# Nanobody substitutions at a hydrophobic site on a BlaI family regulator

A single phenylalanine is the only aromatic residue at this site, a largely hydrophobic helical surface bordered by loops and charged side chains. The target is a BlaI family transcriptional regulator from the Bacteroidota/Chlorobiota group, possibly one domain of it, and the binder is a nanobody. All structures and binding changes described here are computational predictions rather than observations.

Target sequence: MRNPLTPLGGTEMEVLRHVWALGRATVREVHDRIQSDRRLAYTTVMTVMKNLAEKDYLAYERDGQTYVYTAKRRPEDVRGSVLSGILDKVFGGDPASLVQTLVDADLSDADRQRLRAIVDGFDAPEASGAPDPSDDA

Starting nanobody: QVQLQESGGGLVQAGGSLRLSCVASGRTISSDLMVWFRQAPGKERKFVAAIYGGGTNYAESVKGRFTISRDNAKNTVHLQMNSLKPEDTAVYYCHSFDFSNVAQYWGKGTQVTVSS

Residues are numbered sequentially along each chain, without an antibody numbering scheme. At the start, the binder's CDR3 residues Phe97, Phe99 and Val102 cover a target patch that includes Val82, Leu83 and Ile86. The binder's Val35 and framework Phe47 meet target Val90, while CDR2 reaches target Phe91 and Leu102. Each design is made from, and compared with, the best so far, called the working design.

## 1. Leucine 33 to arginine

The first substitution changes leucine 33 to arginine in the binder's CDR1, where the leucine grazes target Ile86 and Phe91. Predicted binding is greatly reduced, and the starting sequence remains the working design. The variant cannot be placed reliably on the target, but a long, charged side chain is probably ill suited to these nonpolar neighbours.

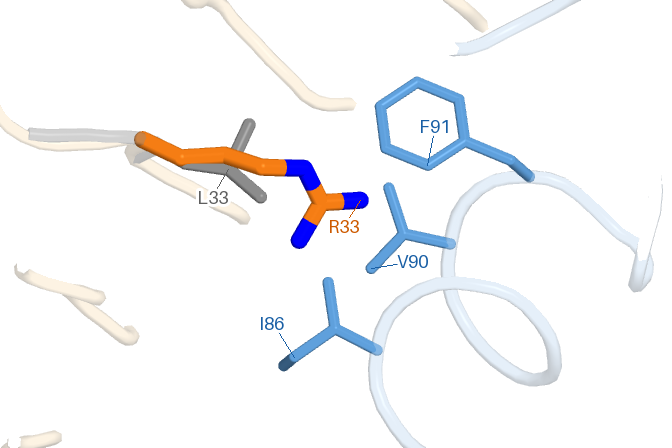
Leucine 33 to arginine, overlaid on the earlier pose near target Ile86, Val90 and Phe91, with the old side chain gray, the new one orange and target residues blue. Throughout, dashed lines are the polar contacts of just the one model drawn; the text follows the consensus of the predictions, so the two can differ.

## 2. Asparagine 57 to threonine

The binder's CDR2 residue Asn57 hydrogen-bonds to the backbone of target Val90 and rests against target Phe91. Changing asparagine 57 to threonine is predicted to be deleterious, and the substitution is dropped. The new pose is uncertain. Threonine is shorter and may fail to reach the backbone, with nothing in this design to compensate.

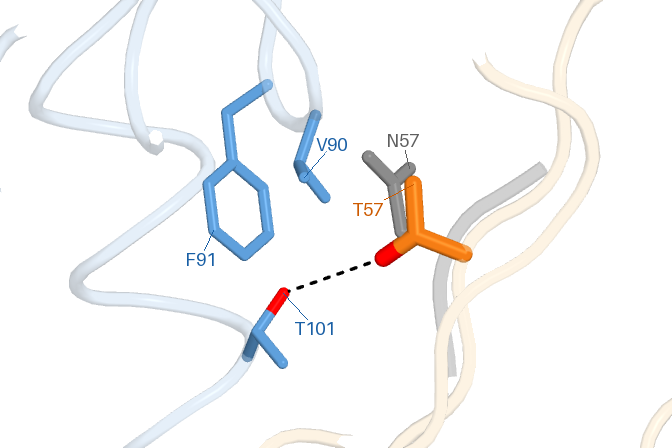
Asparagine 57 to threonine, beside target Val90, Phe91 and Thr101.

## 3. Tyrosine 52 to glutamine

Also in CDR2, the binder's Tyr52 lies against target Leu102, Leu107 and Leu115. With tyrosine 52 changed to glutamine, predicted binding is essentially unchanged, and the working design stands. The glutamine contacts target Ala105 and Leu107, while binder Val102 loses target Met13. The aromatic ring apparently offers little net benefit despite its hydrophobic partners.

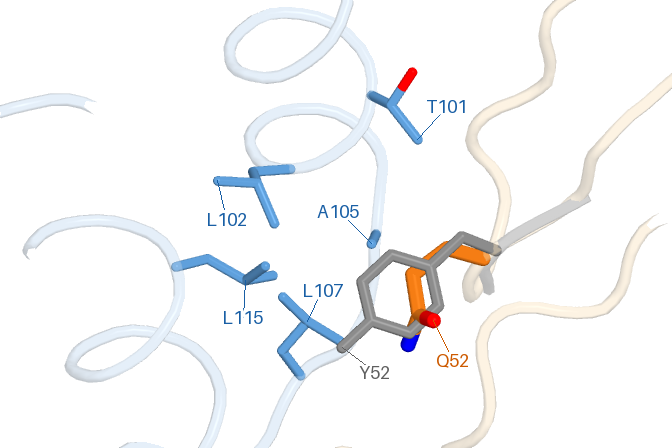
Tyrosine 52 to glutamine, among target Thr101, Leu102, Ala105, Leu107 and Leu115.

## 4. Tyrosine 52 to glycine

This design changes tyrosine 52 to glycine, removing the binder side chain that meets those target leucines. The modelled interface improves, and this becomes the working design.

Gly52 itself only brushes target Thr101, but the binder's Gly53 and Gly54 now form backbone-to-backbone hydrogen bonds with that threonine, and binder Leu33 gains contact with target Leu102. Removing the side chain probably lets CDR2 settle closer to the helix, which a sizeable glutamine would not allow.

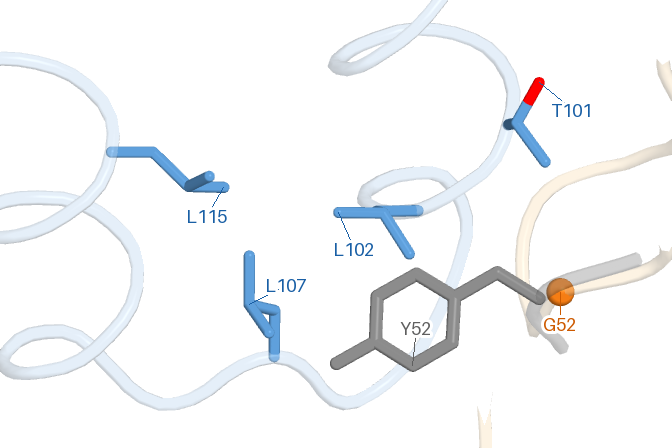
Tyrosine 52 to glycine, with target Thr101, Leu102, Leu107 and Leu115.

## 5. Leucine 33 to phenylalanine and glycine 52 to aspartate

The binder's Leu33 now sits against target Phe91 and Leu102, and its Gly52 lies near target Thr101. Together, leucine 33 to phenylalanine and glycine 52 to aspartate are predicted to diminish binding sharply, so neither is kept. No dependable pose emerges. Crowding by the ring or burial of the carboxylate could be responsible, and this design cannot separate them.

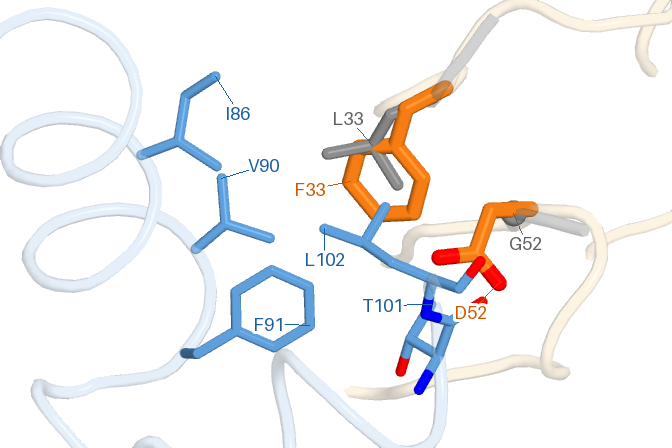
Leucine 33 to phenylalanine and glycine 52 to aspartate, overlaid on the earlier pose near target Ile86, Val90, Phe91, Thr101 and Leu102.

## 6. Phenylalanine 99 to threonine

In CDR3, the binder's Phe99 spans target Leu83 and Leu102. The substitution of phenylalanine 99 to threonine is predicted to be neutral and is not adopted. Threonine keeps only a marginal contact with target Leu102, and the contacts do not explain why losing so much hydrophobic surface costs so little.

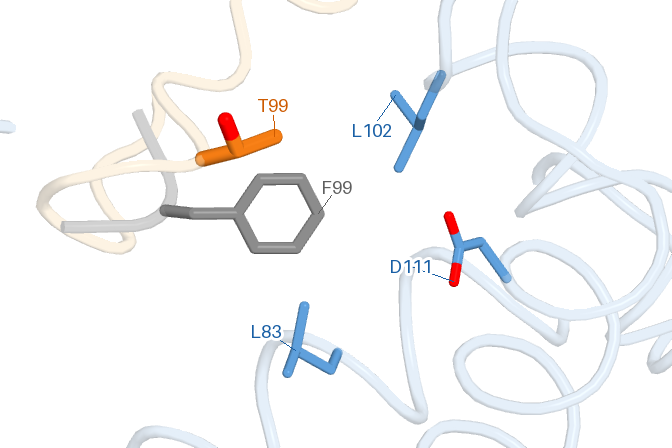
Phenylalanine 99 to threonine, near target Leu83, Leu102 and Asp111.

## 7. Glycine 55 to serine and asparagine 101 to serine

The binder's Gly55 makes a backbone hydrogen bond with target Thr101, while its CDR3 residue Asn101 lightly touches target Met13 and Arg17. When glycine 55 to serine is combined with asparagine 101 to serine, the modelled interaction gets stronger. Both substitutions enter the working design.

The pose shifts. Ser55 contacts and hydrogen-bonds to target Asp104, whereas Ser101 only skims target Met13. Binder Ser31 gains a hydrogen bond to the backbone of target Asp106, and binder Phe99 reaches target Ala105 and Leu107. In exchange, binder Gly53 and Gly54 lose their bonds to target Thr101, and binder Leu33 leaves target Leu102. Closer engagement of the acidic target loop may explain the gain, although neither serine can be credited alone.

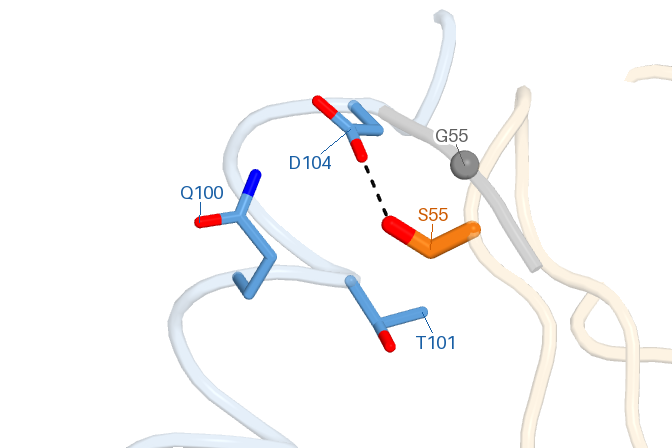
Glycine 55 to serine, beside target Gln100, Thr101 and Asp104.

## 8. Leucine 33 to phenylalanine

Here leucine 33 to phenylalanine is the only substitution, at a binder position that rests on target Phe91. The modelled interface deteriorates severely, and leucine stays. With no trustworthy pose the cause is uncertain, but the space probably cannot hold a rigid ring, even a hydrophobic one. This substitution could by itself account for the outcome of design 5.

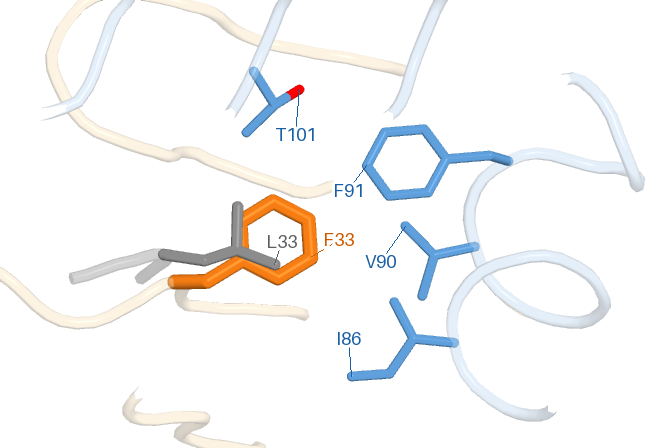
Leucine 33 to phenylalanine, near target Ile86, Val90, Phe91 and Thr101.

## 9. Serine 100 to lysine

The binder's Ser100, in CDR3, hydrogen-bonds to target Asp111. Changing serine 100 to lysine leaves predicted binding about the same, so serine is retained. The lysine makes only glancing contact with the aspartate, and binder Phe99 loses target Leu107 and Leu115. Opposite charges do not guarantee a salt bridge, perhaps because a flexible lysine is equally well accommodated in solvent.

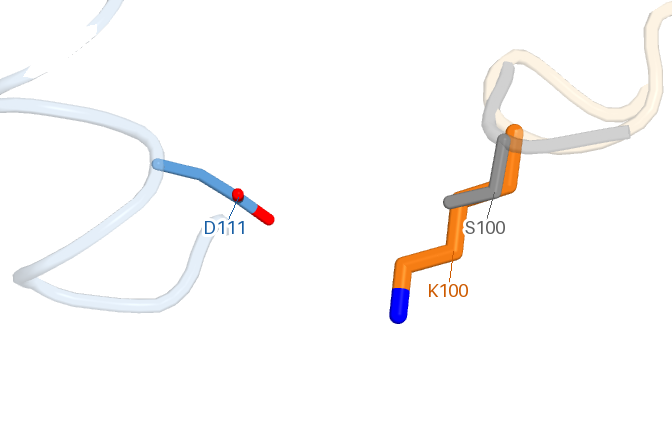
Serine 100 to lysine, next to target Asp111.

## 10. Serine 101 to valine and glutamine 104 to arginine

This design pairs serine 101 to valine with glutamine 104 to arginine in CDR3. The binder's serine grazes target Met13, and its glutamine lies loosely along target Pro7 to Gly10, Val82 and Ile86. The pair is predicted to be strongly deleterious and is discarded. Its pose is unresolved. Arginine may fit poorly among these uncharged residues, or the branched valine may disturb the loop.

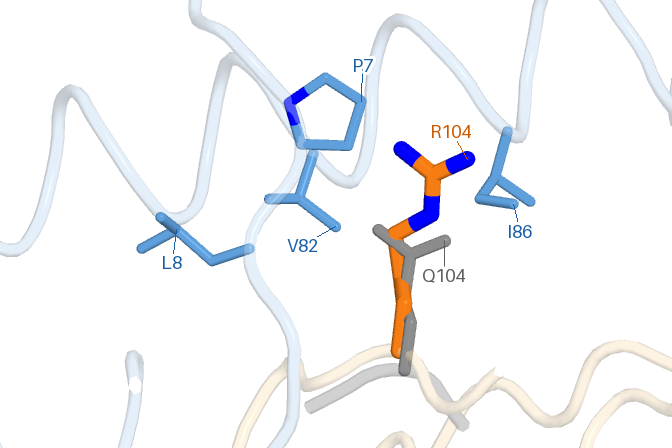
Glutamine 104 to arginine, near target Pro7, Leu8, Val82 and Ile86.

## 11. Glycine 54 to alanine

The binder's Gly54 sits at the margin of target Asp104. With glycine 54 changed to alanine, the modelled interaction holds steady, and the working design is unaltered. Alanine touches the aspartate just as lightly, suggesting room for a methyl group but nothing for it to gain.

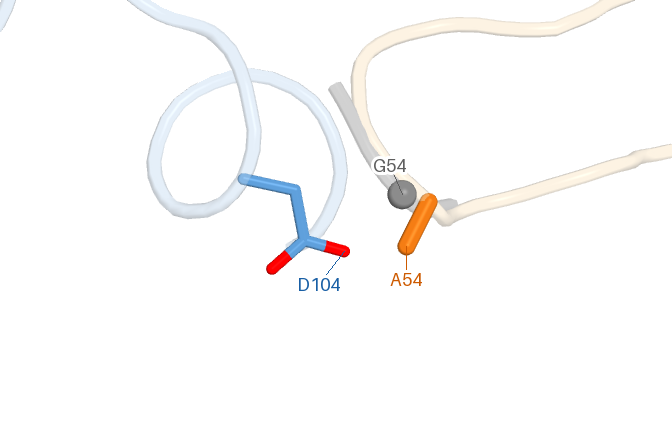
Glycine 54 to alanine, beside target Asp104.

## 12. Alanine 103 to aspartate and glutamine 104 to glutamate

Alanine 103 to aspartate and glutamine 104 to glutamate add negative charge to CDR3. Beforehand, the binder's alanine brushes target Gly10 and Met13, and its glutamine skirts target Pro7 to Gly10, Val82 and Ile86. Predicted binding is reduced, and neither substitution is carried forward.

In a shifted pose, Asp103 forms a salt bridge with target Arg17, and Glu104 hydrogen-bonds to target Asn3 and Thr6. Binder Phe37 and His95 gain target Leu5, and binder Leu33 gains target Ile86. However, binder Phe97 loses target Leu83, and binder Phe99 loses target Leu102 and Ala105. The new peripheral bonds may not repay the cost of desolvating the charges and rearranging the central packing.

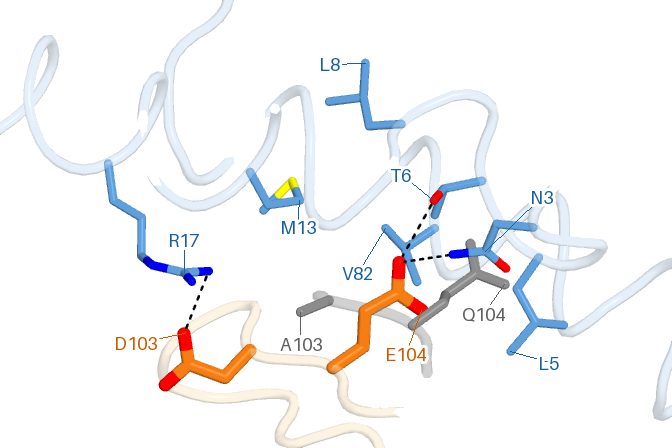
Alanine 103 to aspartate and glutamine 104 to glutamate, with target Asn3, Leu5, Thr6, Leu8, Met13, Arg17 and Val82.

## 13. Serine 31 to threonine and leucine 33 to histidine

In CDR1, the binder's Ser31 bonds to the backbone of target Asp106, and its Leu33 contacts target Phe91. Serine 31 to threonine with leucine 33 to histidine makes the modelled interaction much weaker, and both are set aside. No reliable pose is found. The histidine is the likelier cause, given the other results at position 33, but the threonine cannot be excluded.

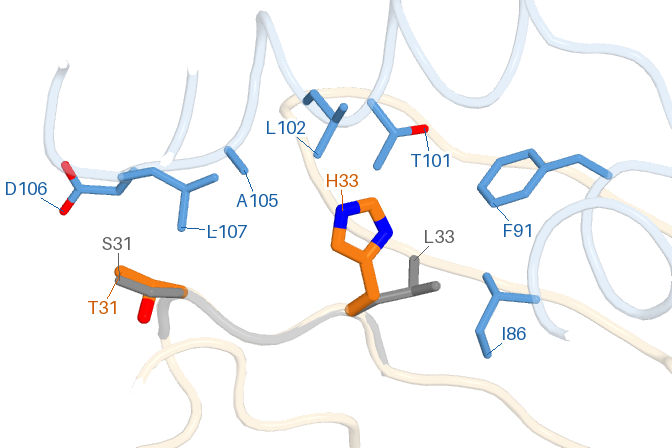
Serine 31 to threonine and leucine 33 to histidine, overlaid on the earlier pose near target Ile86, Phe91, Thr101, Leu102 and Ala105 to Leu107.

## 14. Serine 31 to aspartate and phenylalanine 97 to tryptophan

This design combines serine 31 to aspartate with phenylalanine 97 to tryptophan. The binder's serine bonds to the target Asp106 backbone, and its phenylalanine covers target Val82, Leu83 and Ile86. The combination is predicted to diminish binding and is not kept.

Trp97 reaches the same partners as phenylalanine, while Asp31 loses the hydrogen bond and merely grazes target Asp106 and Leu107. Binder Phe47 gains target Lys89, but binder Phe99 loses target Ala105 and Leu107. Repulsion between the aspartates and crowding by the larger ring are both plausible explanations.

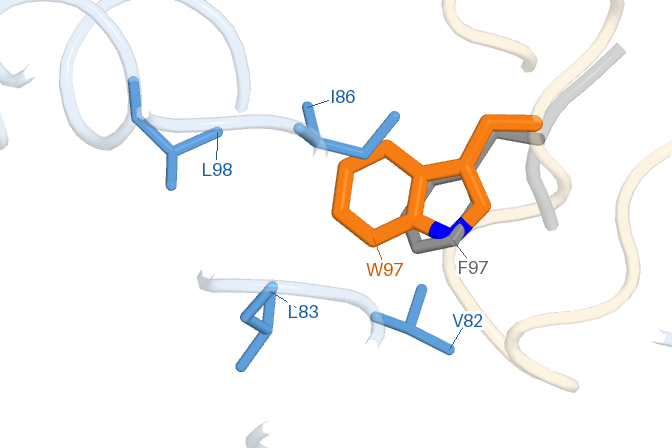
Phenylalanine 97 to tryptophan, with target Val82, Leu83, Ile86 and Leu98.

## 15. Valine 102 to tryptophan

The binder's CDR3 residue Val102 contacts target Met13, Arg79 and Val82. Changing valine 102 to tryptophan is predicted to boost binding, and the substitution joins the working design.

The tryptophan lies against target Arg79, Val82 and Leu83, and binder Leu33 and Phe99 both gain target Ile86. Binder Ser31 loses its bond to target Asp106, binder Leu33 leaves target Phe91, and binder Phe97 leaves target Val82. The broad indole probably outweighs these losses by covering more of the hydrophobic helix face, and aromatic rings also sit well against arginine.

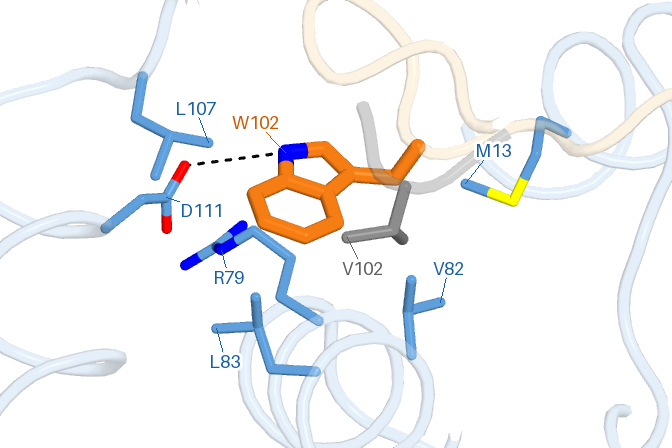
Valine 102 to tryptophan, with target Met13, Arg79, Val82, Leu83, Leu107 and Asp111.

## 16. Glycine 52 to valine and asparagine 57 to threonine

The binder's Gly52 lightly touches target Thr101, and its Asn57 still bonds to the target Val90 backbone beside Phe91. Glycine 52 to valine with asparagine 57 to threonine is predicted to be neutral, so the working design stands.

Thr57 keeps contact with target Phe91 but lacks the hydrogen bond. Val52 meets target Thr101 and Ala105, and binder Ser55 gains a backbone hydrogen bond to target Asp104. These additions may offset the penalty seen for threonine in design 2, although the surrounding sequence has also changed since then.

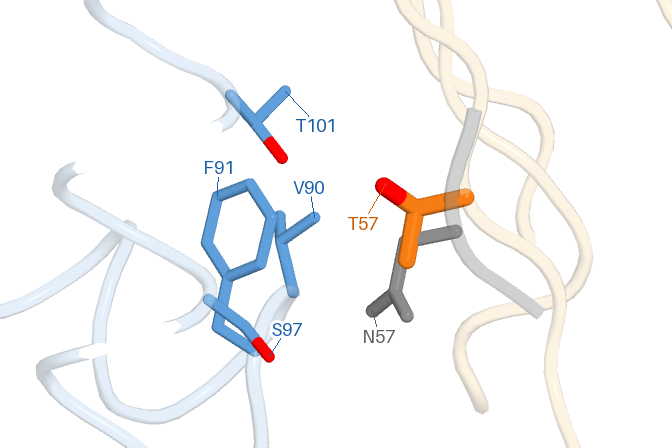
Asparagine 57 to threonine, near target Val90, Phe91, Ser97 and Thr101.

## 17. Asparagine 57 to alanine and tryptophan 102 to valine

Here asparagine 57 to alanine accompanies tryptophan 102 to valine. The binder's asparagine engages target Val90 and Phe91, and its tryptophan covers target Arg79, Val82 and Leu83. Predicted binding is greatly reduced, and both substitutions are rejected.

Ala57 makes no hydrogen bond and scarcely reaches target Phe91, while Val102 contacts target Met13, Val78 and Arg79. Binder Leu33 regains target Phe91 and binder Phe97 gains target Val82 and Leu83, but binder Phe99 loses target Ile86. Giving up both the backbone bond and the indole probably explains the drop, in unknown proportions.

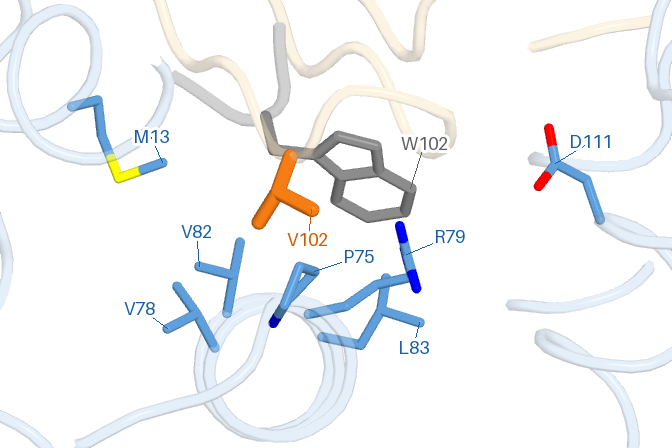
Tryptophan 102 to valine, with target Met13, Pro75, Val78, Arg79, Val82, Leu83 and Asp111.

## What the target favors

The best overall is design 15, which carries tyrosine 52 to glycine, glycine 55 to serine, asparagine 101 to serine and valine 102 to tryptophan. Its predicted binding is greatly improved over the start, with moderate confidence in the modelled interface.

Final nanobody: QVQLQESGGGLVQAGGSLRLSCVASGRTISSDLMVWFRQAPGKERKFVAAIGGGSTNYAESVKGRFTISRDNAKNTVHLQMNSLKPEDTAVYYCHSFDFSSWAQYWGKGTQVTVSS

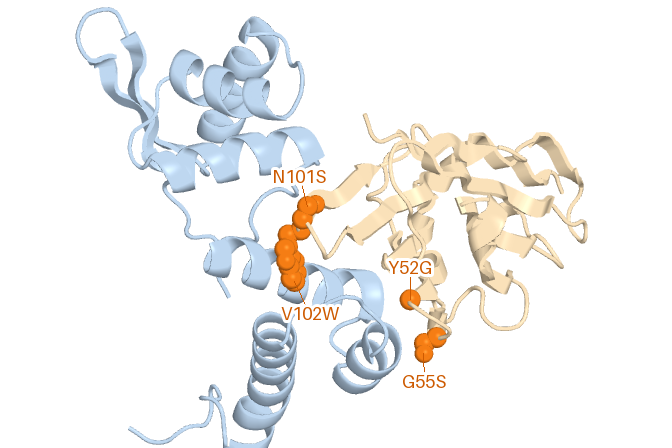
The final complex, with the target pale blue, the binder pale orange and side chains that differ from the start shown as orange spheres.

The predictions favor hydrophobic coverage of the target helix running from Arg79 to Phe91. Binder Trp102 supplies a large aromatic surface over target Arg79, Val82 and Leu83. Binder Leu33, Phe97 and Phe99 converge on target Ile86, while binder Val35 and Phe47 cover target Val90. Leucine is preferred at binder position 33, whereas position 99 tolerated threonine in an earlier design.

In CDR2, the predictions favor asparagine at 57 for its bond to the target Val90 backbone, and a small residue at 52, with glycine preferred to tyrosine and valine tolerated alongside Thr57. Serines at binder positions 55 and 101 are favored as a pair, although Ser55 lies against target Thr101 in the final model, so its bond to target Asp104 may not persist. Binder Ala103, Gln104 and Tyr105 line the target's N-terminal region, where Gln104 makes a backbone hydrogen bond with target Leu8.

The predictions argue most clearly against arginine or a ring at binder position 33, and against shortening Asn57 without compensation. Added charge brings no predicted benefit at any position tried, even where it creates a salt bridge.